Mutating a minibinder against a small heat shock protein

A site built from beta strands poses a mixed chemical problem. Exposed backbone groups need hydrogen-bond partners, nonpolar side chains favor cover from water, and the charges among them are costly to bury. The target here is the sHSP domain of small heat shock protein C3 from Rickettsia felis, and the binder is a 66-residue miniprotein. All structures and binding outcomes below are computational estimates, and none has been measured.

Target sequence: SAYSSSAIRTKFITQDKQYILVLEVPGYDKSQIKVKVNSNKLFITGNVEQNNKSEASDDYTKRNFNYVVSLYEDVDQNNISSNLKNGILTITLPRIEVKEKDAKEIPIQ

Starting binder: NPEIVEIDLTMDMKEVKGVVATMRYDKKRKGYFFGLESEEEVSEEKLTELFDRAAPYMEAELKRRQ

Folding the sequences together gives this model.
Amino acid sequence: SAYSSSAIRTKFITQDKQYILVLEVPGYDKSQIKVKVNSNKLFITGNVEQNNKSEASDDYTKRNFNYVVSLYEDVDQNNISSNLKNGILTITLPRIEVKEKDAKEIPIQ
Amino acid sequence: NPEIVEIDLTMDMKEVKGVVATMRYDKKRKGYFFGLESEEEVSEEKLTELFDRAAPYMEAELKRRQ
Repeated sequence: SAYSSSAIRTKFITQDKQYILVLEVPGYDKSQIKVKVNSNKLFITGNVEQNNKSEASDDYTKRNFNYVVSLYEDVDQNNISSNLKNGILTITLPRIEVKEKDAKEIPIQ
Repeated sequence: NPEIVEIDLTMDMKEVKGVVATMRYDKKRKGYFFGLESEEEVSEEKLTELFDRAAPYMEAELKRRQ
């Protein structure tokens, strides 16, 4: 069985030298968000306990969010960075060159 | 023909309410991103367990869409 529902908008951007993961997390501050790398996985969690006040217009016990991203082998896990600004969490995943470059042209004669 | 295939699945995981799983596959790099949203705080160990449990269903759905 399956259905879909999502409260947190995310974007995953692939570039030549990095991946960029963007999460729109309005109402979260740095103390509520954890970004960690463990066992080739990136964990991004947001918890809404004591630093939030219930507000009127929506479900203001903001949902906890928990993202797990499998890190591809070309990610430099020692240089991952994150930044939270204006409700946008941006995580930068630098890429390293993958061994075994085998792009070659086969002549047709 | 999108380079990224995005699949949202919600799975009945009796331990955690409201789990929503999203899988994105990058055809160019043959890699993927997998995210879970939940209504409850979830430990890293539980998140890993949920990820591992969800991955086969996400991969099966990706295969059906090819």

At the start, the binder's third strand lies against the target, with binder Phe33 touching target Phe12, Leu21, Tyr67 and Val69. From the binder's helix, Leu47 and Phe51 cover a patch that includes target Phe43 and Val68. Each variant is made from the best design so far, called the parent, and compared with it.

The first variant is T10I+R24I. Binder Thr10, in the first strand, has no steady target contact, while Arg24, in the second, hydrogen-bonds to target Thr10. The predicted binding verdict is neutral, and the parent stays. Ile10 finds no partner, Ile24 rests against target Phe12, and the binder shifts position. New nonpolar contact may roughly repay the lost hydrogen bonds.

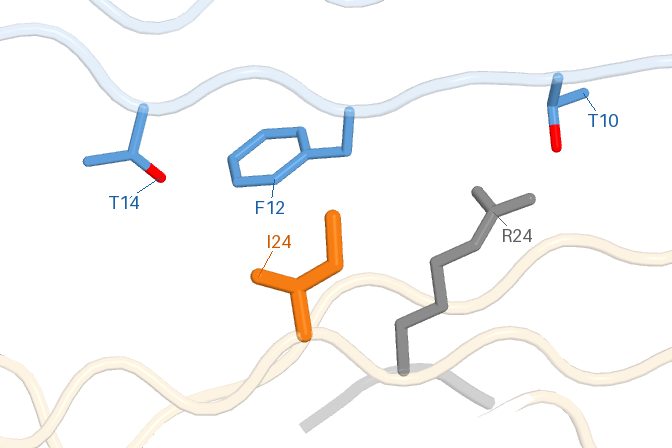
R24I is shown with target Thr10, Phe12 and Thr14, with the old side chain gray, the new one orange and the target's residues blue. Here and below, any dashes link polar atoms that lie close in one sampled model; the text follows the consensus of the predictions, so the two can differ.

Next comes L36K+S38L+E44M. In the third strand, binder Leu36 pairs its backbone with target Asn66, and Ser38 grazes target Arg63, Asn64 and Asn66. In the helix, Glu44 touches target Phe43 and forms a salt bridge with target Lys36. With these mutations, the modelled binder appears to bind less tightly, so they are dropped. No reliable binding arrangement emerges, which leaves no contacts to explain the loss.

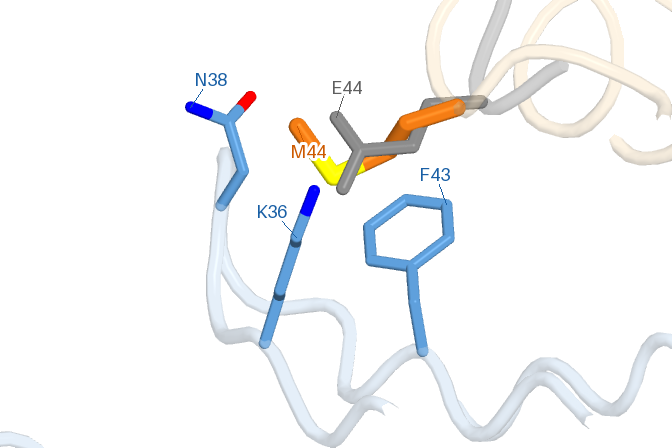
E44M is shown with target Lys36, Asn38 and Phe43.

T10I+G35I+L36Y changes the noncontacting binder Thr10 and two third-strand residues: Gly35, which scarcely reaches target Tyr67, and Leu36, the backbone partner of target Asn66. Against the parent, the predicted advantage goes to the variant, which becomes the new parent. Ile35 now packs against target Tyr67, while Tyr36 keeps the backbone bond and adds packing on target Asn66. Ile10 still has no lasting contact. Larger side chains plausibly fill space along the paired strands, though this comparison cannot divide the credit.

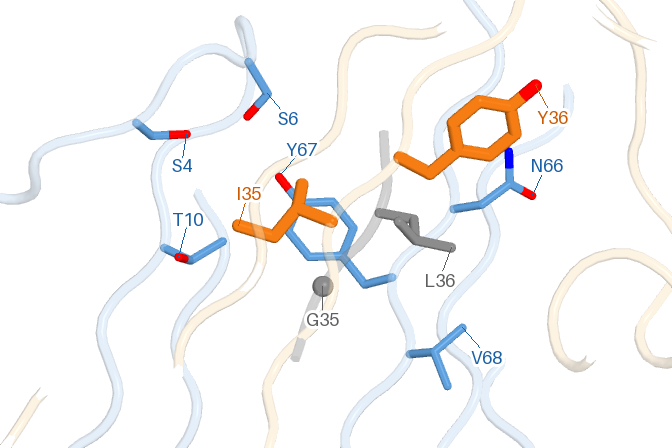
L36Y and G35I are shown with target residues including Asn66, Tyr67 and Val68.

I35L+E37L alters the same strand. Binder Ile35 touches target Tyr67, and Glu37 touches target Ser6 and Ala7 while hydrogen-bonding to the backbone of target Ala7 and Ile8. Predicted binding after these mutations is much stronger, and both are carried forward. Leu35 stays on target Tyr67, and Leu37 meets target Ala7 and Phe65. Binder Lys30 and Tyr32 also gain packing on target Tyr72 and Ser70, respectively. A leucine probably suits the aromatic Phe65 surface better than a carboxylate does, but the new shape at position 35 may contribute too.

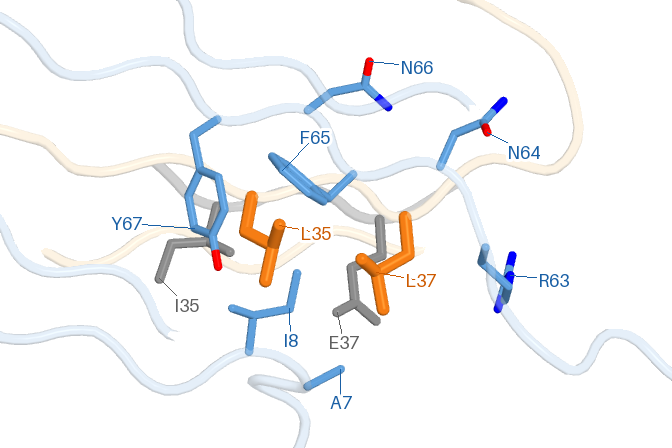
E37L and I35L are shown with target residues including Ala7, Ile8, Phe65 and Tyr67.

Y36L restores the original residue at binder position 36, where tyrosine now holds target Asn66 through backbone hydrogen bonds. In this variant, the binder's computed hold on the target is weaker, so Tyr36 stays. Leu36 makes the same bonds, but binder Lys30 and Phe33 lose packing on target Tyr72 and Thr10, respectively. Tyrosine favors strand geometry more than leucine does and may help seat the whole segment.

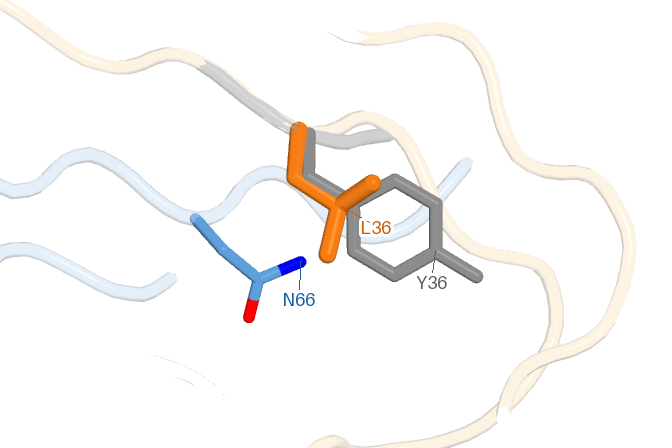
Y36L is shown with target Asn66.

E61A replaces a glutamate in the binder's helix that has no steady target contact. The predicted verdict is unfavorable, and the parent is kept. Ala61 has no partner either, while binder Arg24 trades target Thr10 for Phe12 and Tyr72. Contacts at the mutated position do not explain the result.

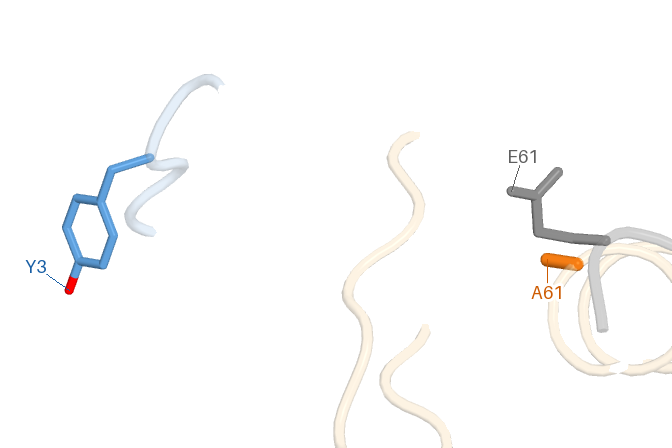
E61A is shown with target Tyr3.

E39D+E41K changes the loop after the third strand. Binder Glu39 brushes target Arg63 and Asn64, while Glu41 forms a salt bridge with target Lys34 and touches target Asn47. With this pair, the binder is predicted to bind less tightly, and neither is kept. Asp39 gains a salt bridge to target Arg63, but Lys41 puts a positive charge beside target Lys34. That repulsion may outweigh the new attraction.

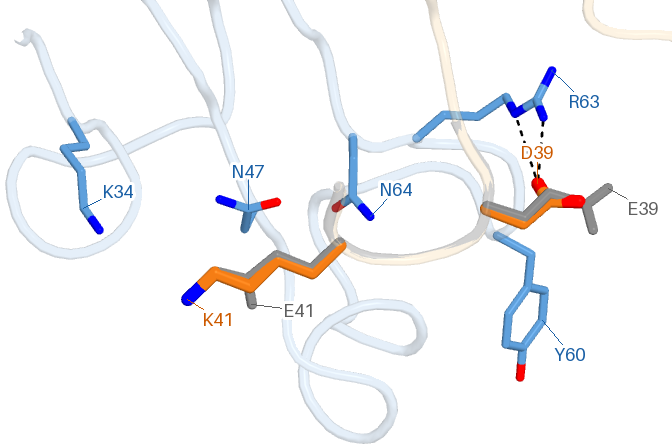
E39D and E41K are shown with target residues including Lys34, Asn47 and Arg63.

E40S shortens binder Glu40, a loop residue whose backbone hydrogen-bonds to target Asn64. Against the parent, computed binding is about a tie, so Glu40 remains. Ser40 makes the same bond, which suggests that this contact depends little on the side chain.

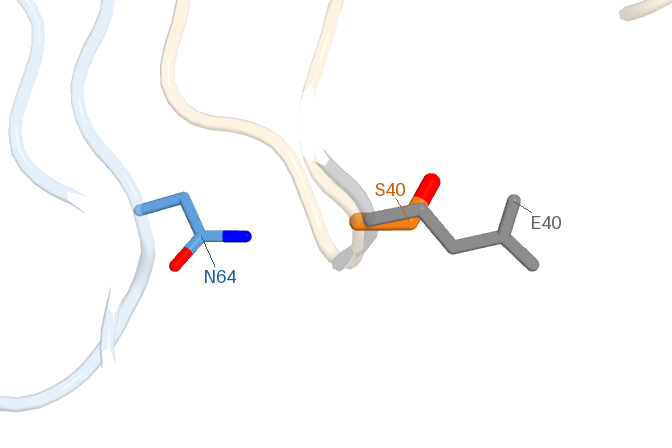
E40S is shown with target Asn64.

F34I+E41T combines strand and loop mutations. Binder Phe34 both pairs its backbone with target Val68 and packs against it, and Glu41 has its salt bridge to target Lys34. Modelled binding afterward is much weaker, and the parent stands. The binder shifts, Ile34 contacts target Phe12 and Tyr67 instead of Val68, and binder Tyr32 loses its backbone pairing with target Ser70. Thr41 hydrogen-bonds to target Asn47, Glu49 and Asn64. Disturbed strand pairing and the missing salt bridge are both plausible causes.

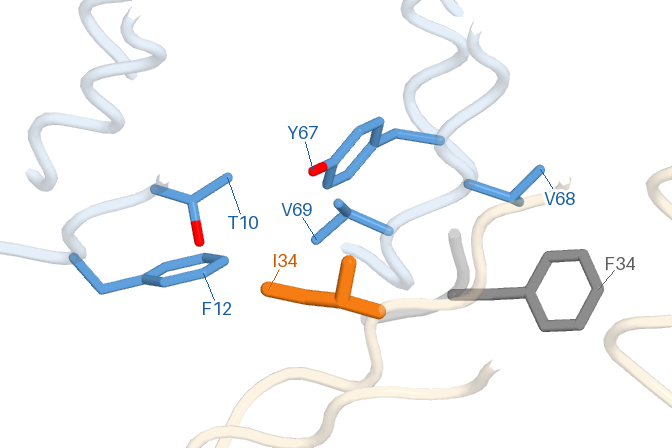
F34I is shown with target residues including Phe12, Tyr67 and Val68.

E39Y puts an aromatic ring in the binder's loop, where Glu39 only skims target Arg63 and Asn64. The variant's predicted hold is far weaker, and it is set aside. Tyr39 reaches target Arg63 and the stretch from Ser54 to Ser57, but binder Arg29 loses target Phe12 and Ser70, and Lys30 loses target Tyr72. Accommodating the ring at one end of the strand may unseat the other.

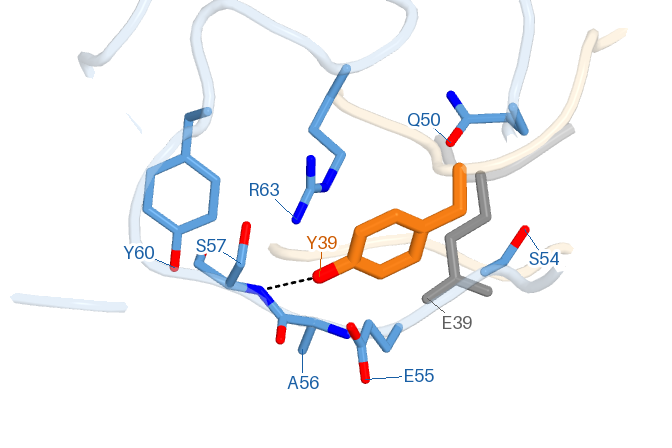
E39Y is shown with target residues including Ser54, Glu55, Ala56, Ser57 and Arg63.

D8Q changes binder Asp8, which hydrogen-bonds from the first strand to target Ser5. The computed verdict is strongly unfavorable, so Asp8 stays. Gln8 has no stable contact, and binder Arg24, Arg29 and Tyr32 each lose one. Aspartate may help position the target's N-terminal segment, although one hydrogen bond hardly explains so large a change.

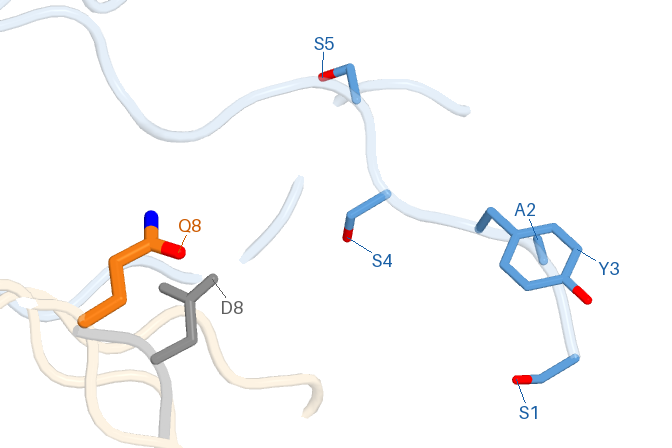
D8Q is shown with target Ser1 through Ser5.

L37F enlarges binder Leu37, which sits against target Ala7 and Phe65. With this mutation, the modelled binder appears to bind far less tightly, and leucine is retained. Phe37 still touches target Phe65 but exchanges Ala7 for Ser5 and Ile8, while binder Arg24 and Phe33 lose target Thr10. The ring is probably too bulky or rigid to fit without disturbing its neighbors.

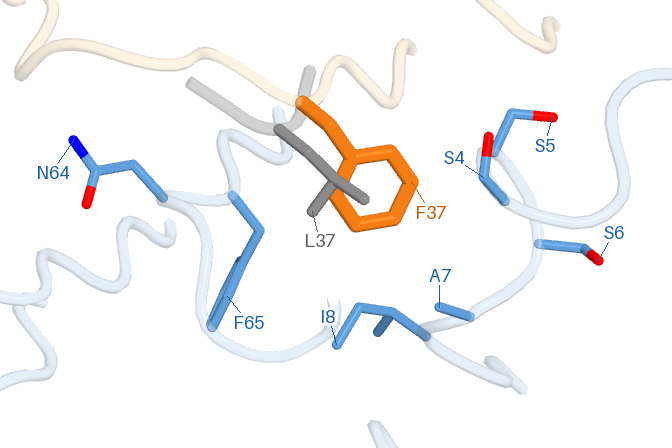
L37F is shown with target residues including Ser5, Ala7, Ile8 and Phe65.

F34L+Y36L removes two rings from the third strand, where binder Phe34 pairs with and packs against target Val68, and Tyr36 pairs with target Asn66. The predicted advantage goes to the parent by a wide margin, and it is kept. Both backbone pairings survive and Leu36 packs on target Asn66, but Leu34 loses the Val68 packing and the binder shifts. Since Y36L alone costs less, the Phe34 ring likely matters in its own right.

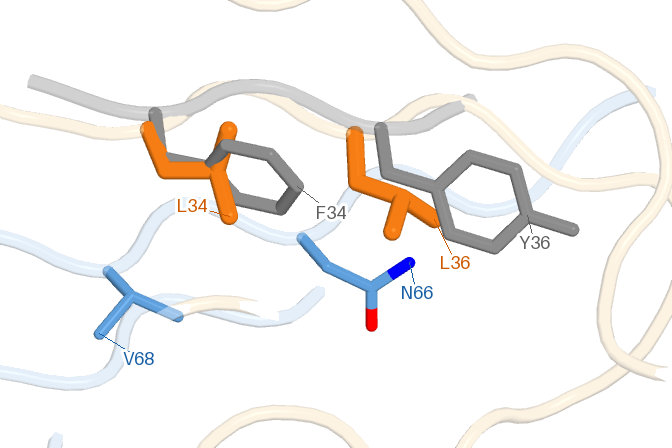
Y36L and F34L are shown with target Asn66 and Val68.

R65K swaps one positive residue for another near the end of the binder's helix, where Arg65 has no steady target contact. Predicted binding after R65K is stronger, and the variant becomes the parent. Lys65 has no lasting partner either, so the contacts leave this gain unexplained.

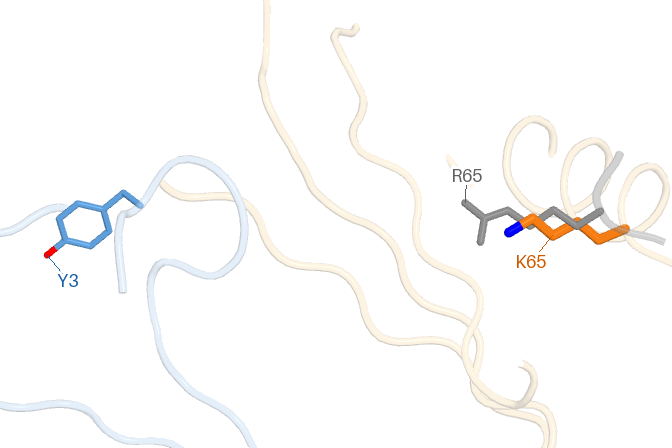
R65K is shown with target Tyr3.

Y36L+L37F changes binder Tyr36, paired with target Asn66, and Leu37, which in this parent touches target Phe65. The variant's computed hold is much weaker, and the parent stays. Leu36 preserves the backbone bonds, and Phe37 touches target Ala7, Ile8 and Phe65. Each mutation is also unfavorable alone in the previous parent, suggesting that neither relieves the other's poor fit.

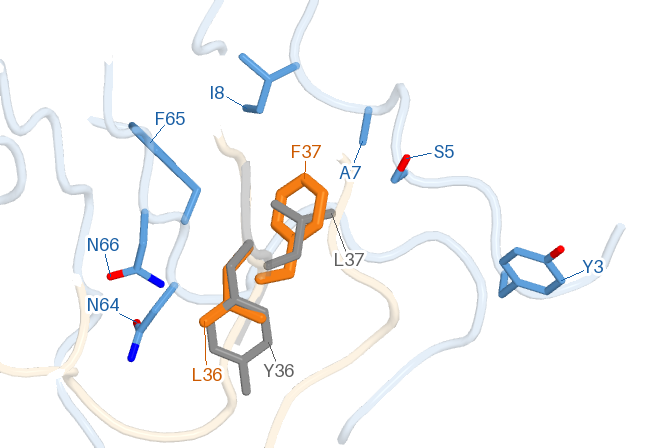
L37F and Y36L are shown with target residues including Ala7, Ile8, Phe65 and Asn66.

The best design overall carries T10I+G35L+L36Y+E37L+R65K. It is predicted to bind far better than the starting binder, with a confidently modelled interface.

Final binder: NPEIVEIDLIMDMKEVKGVVATMRYDKKRKGYFFLYLSEEEVSEEKLTELFDRAAPYMEAELKRKQ

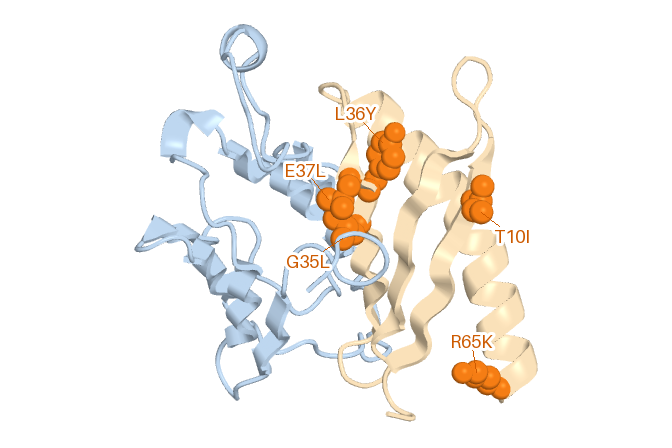
The whole final complex is shown with the target pale blue, the binder pale orange and the side chains that differ from the start as orange spheres.

The predictions favor a binder that extends the target's sheet, with the backbones of binder Tyr32, Phe34, Tyr36 and Ser38 pairing with target Ser70, Val68, Asn66 and Asn64, respectively. Aromatic side chains are preferred at binder positions 34 and 36. The alternating positions supply nonpolar cover: Phe33 on target Thr10, Tyr67 and Val69, Leu35 on target Tyr67, and Leu37 on target Phe65. From the helix, Leu47 covers target Phe43 and Asn66, and Phe51 covers target Lys41 and Val68.

Around this core, the favored design keeps polar partners, including binder Glu41 opposite target Lys34 and Arg29 bonded to the backbone of target Ser70. Binder Asp8, Glu61 and Lys65 are preferred to the alternatives tried, for less clear reasons. The predictions argue against phenylalanine at binder position 37, tyrosine at 39, loss of the rings at 34 and 36, and probably a positive charge at 41. They favor side chains that fit while leaving the whole paired strand seated.